User: The target is a DUF305 domain-containing protein from Actinomycetota: MRASARARRRGAALAGACALTLSVALAGWGQDETESYCAEVSARQDELAGHLDEGGPDALLRALPVLEDLGEEAPGDLADEWHQVLGRLRALDSALREAGVDPASYDREEPPGDLSGAQRSAIDGAAGELVSERTAEAMAGLEQQARDVCKTPLVP

The starting minibinder has 63 residues: MKLLLALIRIFLQFEEDFGDEESEELYRFMSRIPENIGDDEEELREYRRFLRIFRDIMRKYSR

Here is the predicted structure of the unmutated complex.
């Protein structure tokens, strides 16, 4: 009896259903994309946590391949956050690689003697862009979304 | 918390100078992050310790 009444409501809103149907389709699309992303978060979170728990100045740089895989799976509403985090990490990674600097052993008080002023400026600039309120805000947003939507911490 | 902690480790290793306004803005943002991000009391204790370290670094470089 009640099921027939709900079917009538749905049928009566066909013109409005273009918008409502699109909303349902978009929600279905967003649900599938989000489920895939949250599955990737769950699958990679122990590896990510392992890099960060090990610590050291290169922890985020060691985690970069895992972070890139997560960014590839991310739904569009997280694209800005992932773009900011990954872009700045890549910039620092590139600056270090081009300078031949090992981040795990780099001593800024006794830098390699063959490190040019331009190489040092590139590293300092990339590090400064990375260590910023914008990056921290993006990281906090990714953590919050994982807890709220994926029901799991991004980094346990 | 762990991502933010890793971020400050990069600061300690590579940042030569941290701008006064930018470092203060970052600290204020991190101080406003909800303390309920994890209900784990150990994680909250680590986050508060992290904030104290970052504050001390800012004071060192604020001149």
């Amino acid at each position: 009896m009640r099921a027939s009444a709900r079917a009538r409501r749905r049928g009566a809103a066909l013109a409005g259903a273009c918008a409502l149907t699109l909303s349902v389709a978009l929600a279905g699309w967003g649900q599938d994309e989000t489920e895939s992303y949250c599955a990737e978060v769950s699958a990679r979170q122990d590896e990510l946590a392992g890099h960060l728990d090990e610590g050291g100045p290169d922890a985020l740089l060691r985690a970069l391949p895992v972070l890139e895989d997560l960014g590839e799976e991310a739904p569009g509403d997280l694209a800005d956050e992932w773009h900011q985090v990954l872009g700045r990490l890549r910039a620092l990674d590139s600056a270090l690689r081009e300078a031949g600097v090992d981040p795990a052993s780099y001593d800024r008080e006794e830098p390699p003697g063959d490190l040019s002023g331009a190489q040092r400026s590139a590293i300092d600039g990339a590090a400064g862009e990375l260590v910023s309120e914008r990056t921290a805000e993006a990281m906090a947003g990714l953590e919050q979304q994982a807890r709220d939507v994926c029901k799991t911490p991004l980094v346990p | 918390m762990k991502l933010l902690l890793a971020l400050i480790r990069i600061f300690l290793q590579f940042e030569e100078d941290f701008g006064d306004e930018e470092s203060e803005e970052l600290y204020r943002f991190m101080s406003r992050i909800p303390e309920n991000i994890g209900d784990d009391e150990e994680e909250l204790r680590e986050y508060r310790r992290f904030l104290r370290i970052f504050r001390d670094i800012m004071r060192k470089y604020s001149r």

Where does it sit?

Expert: All structures and binding outcomes here come from computation, not experiment. The binder's first helix lays L3, L7, I10 and F14 along a mostly helical, hydrophobic target surface that includes L60, I123, L130, V131 and M139. Binder K2 forms a salt bridge with target D53.

User: Each step mutates the parent sequence, the best design so far. What do F11Q, D17I and I33L do?

Expert: They are predicted to weaken binding and are dropped. Binder F11 rests against target V131, which polar glutamine may suit poorly. The variant has no reliable placement, so its contacts are unknown.

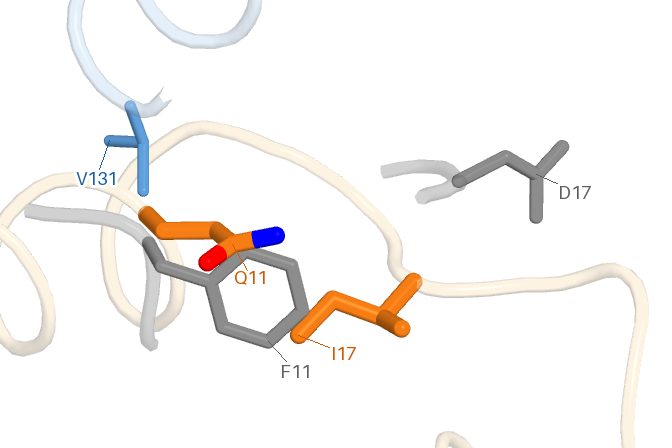
D17I and F11Q are shown with target V131, with old side chains gray, new ones orange and target residues blue. These views use one predicted model apiece and draw its polar contacts as dashes; only those that persist from model to model count as bonds in the text.

User: What about L12D, E15D and E16D?

Expert: The predicted effect is negative, so the parent sequence stays. These residues, in helix 1 and the following loop, have little target contact, and the new pose is uncertain. Aspartate's poor helix propensity might matter.

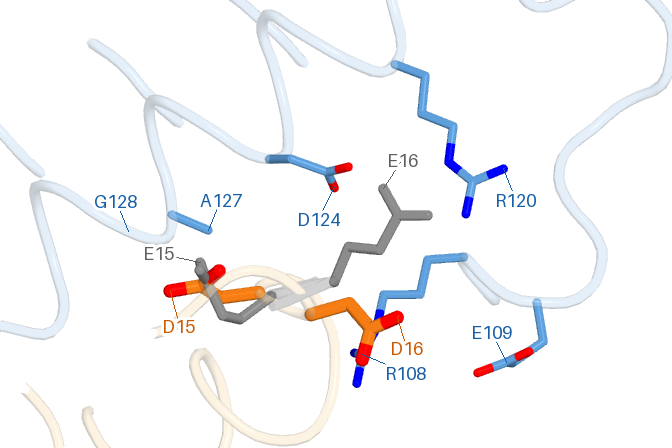
E15D and E16D appear with target R108, R120 and D124.

User: And F18I with E25H?

Expert: Predicted binding is reduced, and neither is kept. Binder loop residue F18 lies against target V131, while binder E25 sits near the like-charged target E133. Removing that charge might not offset losing the aromatic ring, though the variant cannot be placed confidently.

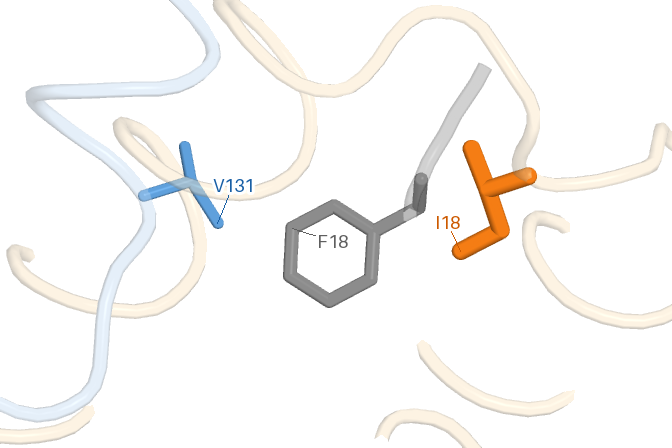
F18I is overlaid on the earlier pose beside target V131.

User: How do R9Q, E22F and M30S fare?

Expert: They are predicted to be helpful and enter the parent sequence. Binder position 9 only grazes the target loop around P57, and positions 22 and 30 make no lasting contact before or after. The pose shifts: the binder's E16 backbone hydrogen-bonds to target D124, and its L44 meets target Q144, while its L4 loses contact. The benefit seems indirect, and no single mutation can be credited.

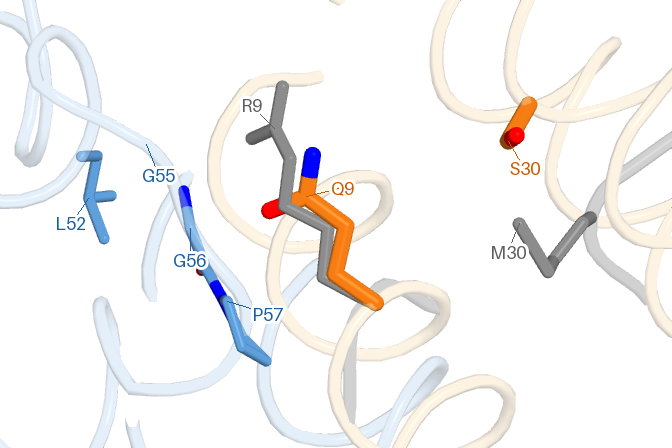
R9Q and M30S are shown with target L52, G55, G56 and P57.

User: What follows from E16Q and D40Q?

Expert: Predicted binding is essentially unchanged, so neither is adopted. In a different pose, binder position 16 loses its backbone bond to target D124, and position 40 stops brushing target R147.

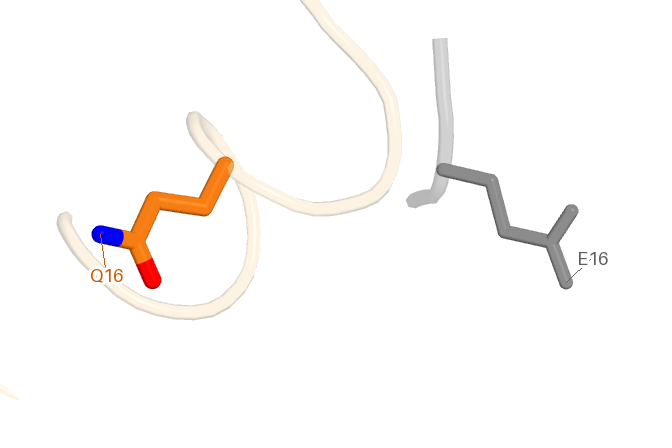
E16Q is shown with the old binder overlaid on the new pose.

User: And Q9R, E15K and S31R?

Expert: They are predicted to be harmless, without displacing the parent sequence. The binder sits differently, its R9 forming a salt bridge with target E137. Its position 15 trades hydrogen bonds with target R108 and G128 for one to the V131 backbone.

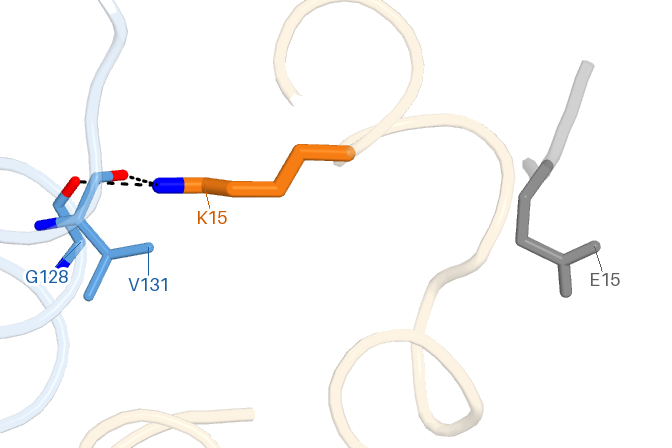
E15K appears with target G128 and V131, the old binder overlaid on the new pose.

User: What do E41V and L51R do?

Expert: Predicted affinity is about the same, and neither is kept. In binder helix 3, L51 packs against target A136 and E137, which arginine merely skims in a shifted pose. That packing may be dispensable. Binder position 41 has no steady contact either way.

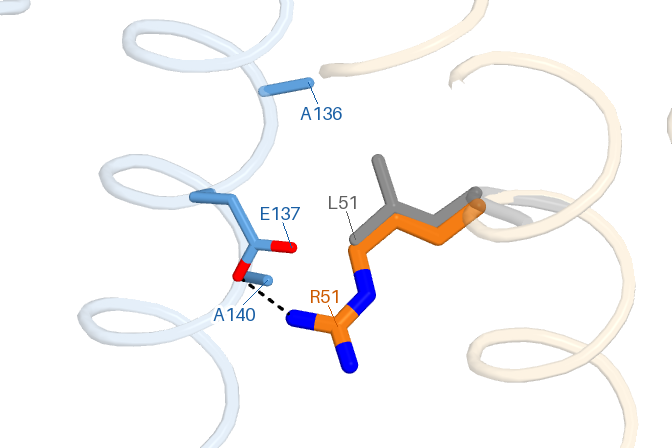
L51R is shown with target A136, E137 and A140.

User: How about L12M, E16I and L51F?

Expert: This step is predicted to be harmful and is discarded. Binder I16 replaces a backbone hydrogen bond to target D124 with packing, plausibly a poor match of hydrocarbon and charge. Binder F51 reaches target S132, E133 and A136, while binder Q13 loses its bond to target P103.

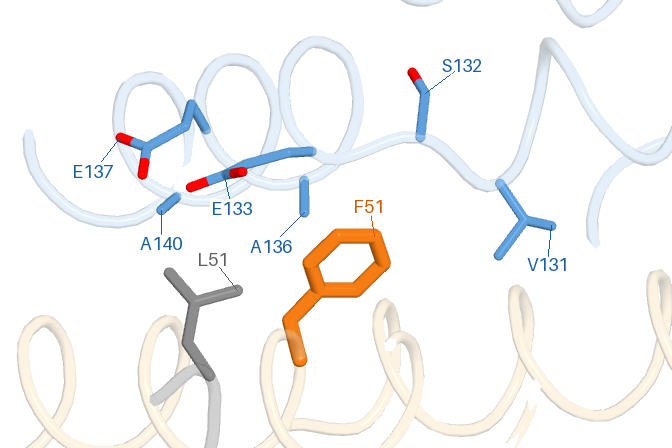
L51F appears with target S132, E133, A136 and E137.

User: And L7A, D17E and E43D?

Expert: The predicted effect is neutral, leaving the parent sequence in place. Binder L7 spans a broad hydrophobic patch, of which alanine retains only target L130 and M139. New backbone hydrogen bonds, from binder E17 to target D124 and from binder M1 and L3 to target E143, may compensate.

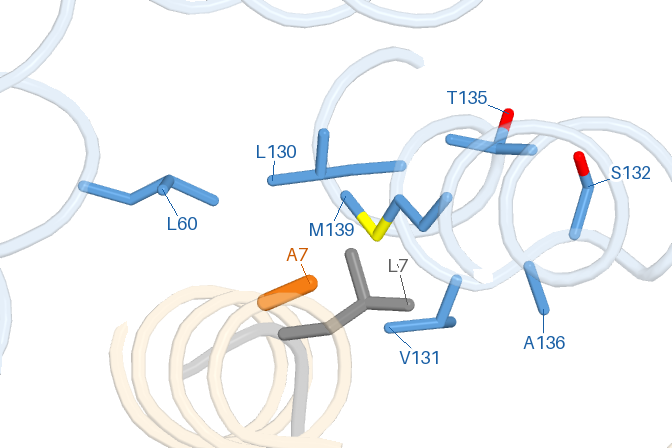
L7A is shown with target L60, L130, V131 and M139.

User: What about E15K, D17S and F54M?

Expert: Predicted affinity is lower, so they are dropped. Binder K15 turns a like-charge pairing with target D124 into a salt bridge, and position 54 moves from target A136 to V131. However, the pose shifts and binder helix 3 loses contacts with target E133, E143 and R147, perhaps outweighing that bridge.

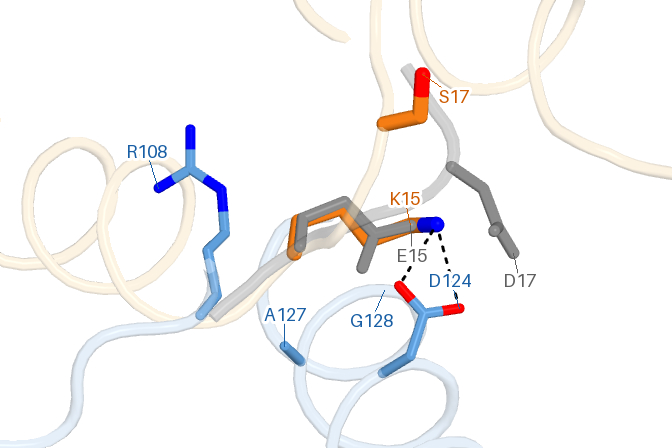
E15K and D17S appear with target R108, D124 and G128.

User: How do F11Q, F14V and L51R fare?

Expert: They are predicted to weaken binding greatly and are rejected. Binder F14 occupies a pocket formed by target L96, P103, Y106 and I123, which valine is probably too short to fill. F11Q may contribute too, and no dependable pose emerges.

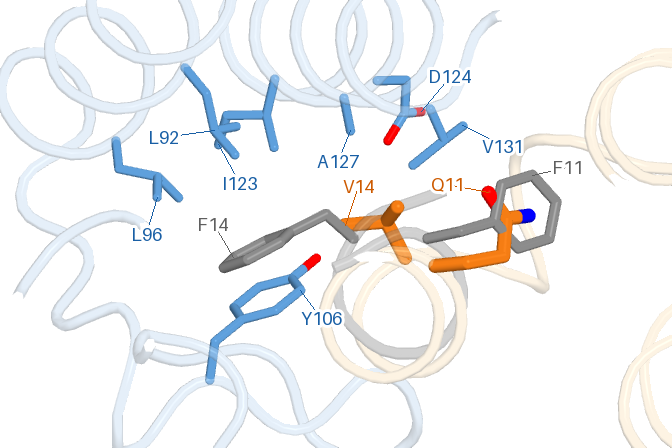
F14V and F11Q are shown with target L96, Y106, I123 and V131.

User: And Q13H with F14Y?

Expert: Predicted binding is improved, and both join the parent sequence. Binder Y14 keeps the pocket contacts, adds target P57 and hydrogen-bonds to the target's P103 backbone, as binder Q13 previously did. Tyrosine plausibly suits this pocket by combining a ring with a hydroxyl. Binder H13 retains target P57 and Y106 and gains a backbone bond to target R108, so either mutation may help.

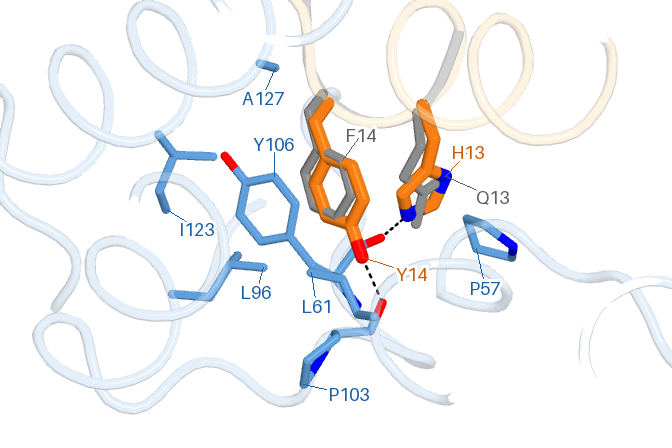
F14Y and Q13H appear with target P57, L96, P103 and Y106.

User: What do Y14L, D40E and F54I do?

Expert: The predicted effect is strongly negative, so none is kept. Leucine lacks the ring and hydroxyl of binder Y14, a plausible cause. But the step also alters binder D40, paired with target R147, and binder F54, against target V131, and the resulting pose is unreliable.

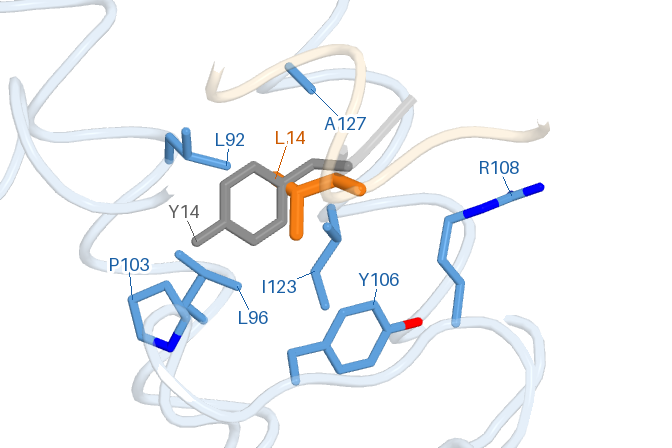
Y14L is shown with target L96, P103, Y106 and I123.

User: How about L3W, L7M and H13Y?

Expert: Predicted binding is sharply reduced, and the parent sequence stands. Binder W3 leaves target L52 and reaches L60, L67 and L154, while binder M7 loses target L60, L130 and T135. Binder Y13 loses the hydrogen bonds to target Y106 and R108. Bulkier side chains may keep helix 1 from seating well.

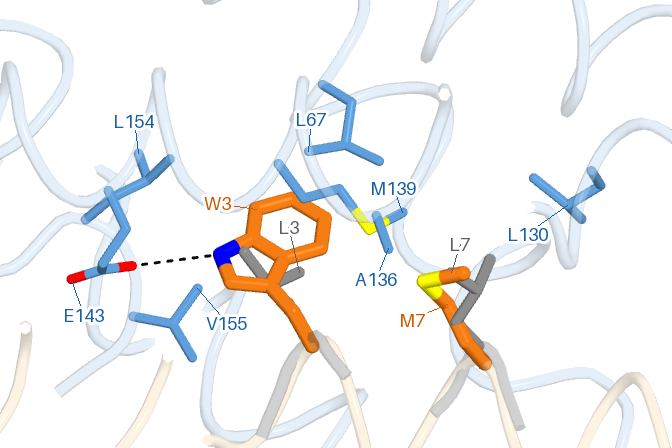
L3W and L7M appear with target L67, L130, M139 and L154.

User: And I10Y with Y47W?

Expert: They are predicted to be very harmful and are discarded. Binder I10 nestles among target L60, L92, L130 and V131, where tyrosine may not fit. Tryptophan at binder position 47 could likewise crowd target A140 and E143. Without a trustworthy pose, both ideas remain tentative.

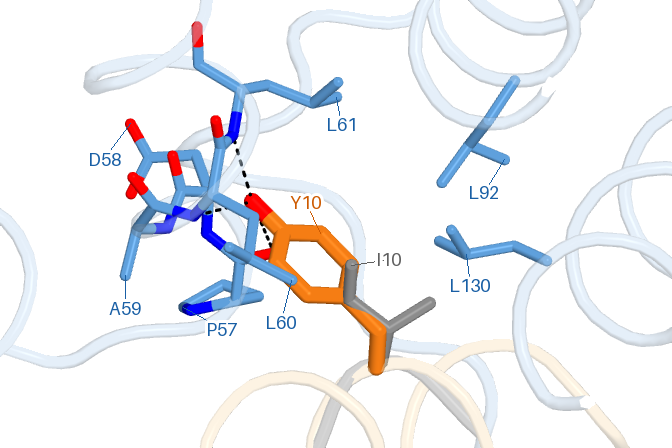
I10Y is shown with target L60, L92 and L130.

User: What about F11L, F18M and D20E?

Expert: They are predicted to strengthen binding and are carried forward. Binder L11 preserves hydrophobic contact with target V131, binder M18 just brushes target R108, and binder E20 makes no steady contact. Elsewhere, binder I10 gains target A127 and binder R48 bonds to target Q144, while other contacts lapse. The contacts single out no cause.

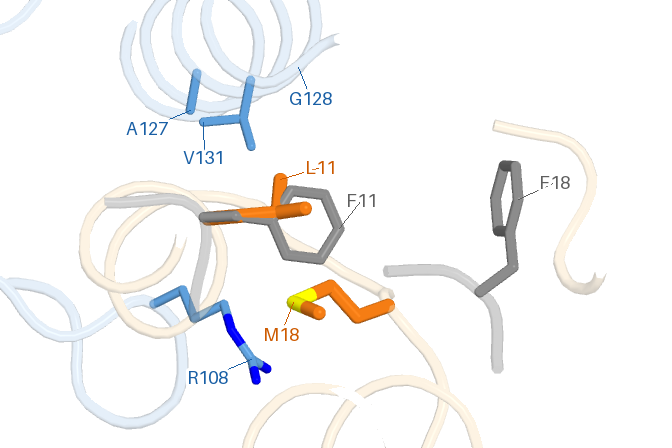
F11L and F18M appear with target R108, A127 and V131.

User: Which design is best overall?

Expert: The one from that last step, with predicted binding much improved over the start: MKLLLALIQILLHYEEDMGEEFSEELYRFSSRIPENIGDDEEELREYRRFLRIFRDIMRKYSR

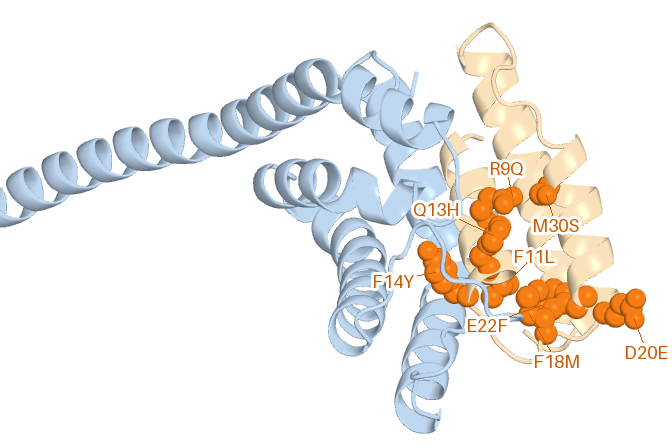
The final complex shows the target in pale blue, the binder in pale orange and mutated side chains as orange spheres.

User: What does this target want from a binder?

Expert: The predictions favor a first helix with aliphatic L3, L7, I10 and L11 against the target's hydrophobic surface, although alanine at 7 is tolerated in one combination. They favor an aromatic residue at binder position 14, with Y14 beside H13 faring best and bonding to the target's P103 backbone. Around this core, binder K2, D40, R55 and R59 pair with the oppositely charged target D53, R147, E137 and E133.

The predictions argue against glutamine at binder position 11, valine or leucine at 14, and large aromatics at 3 or 10. An added salt bridge may not pay if helix 3 loses contact. Because every step combines mutations, these preferences for individual positions remain inferences.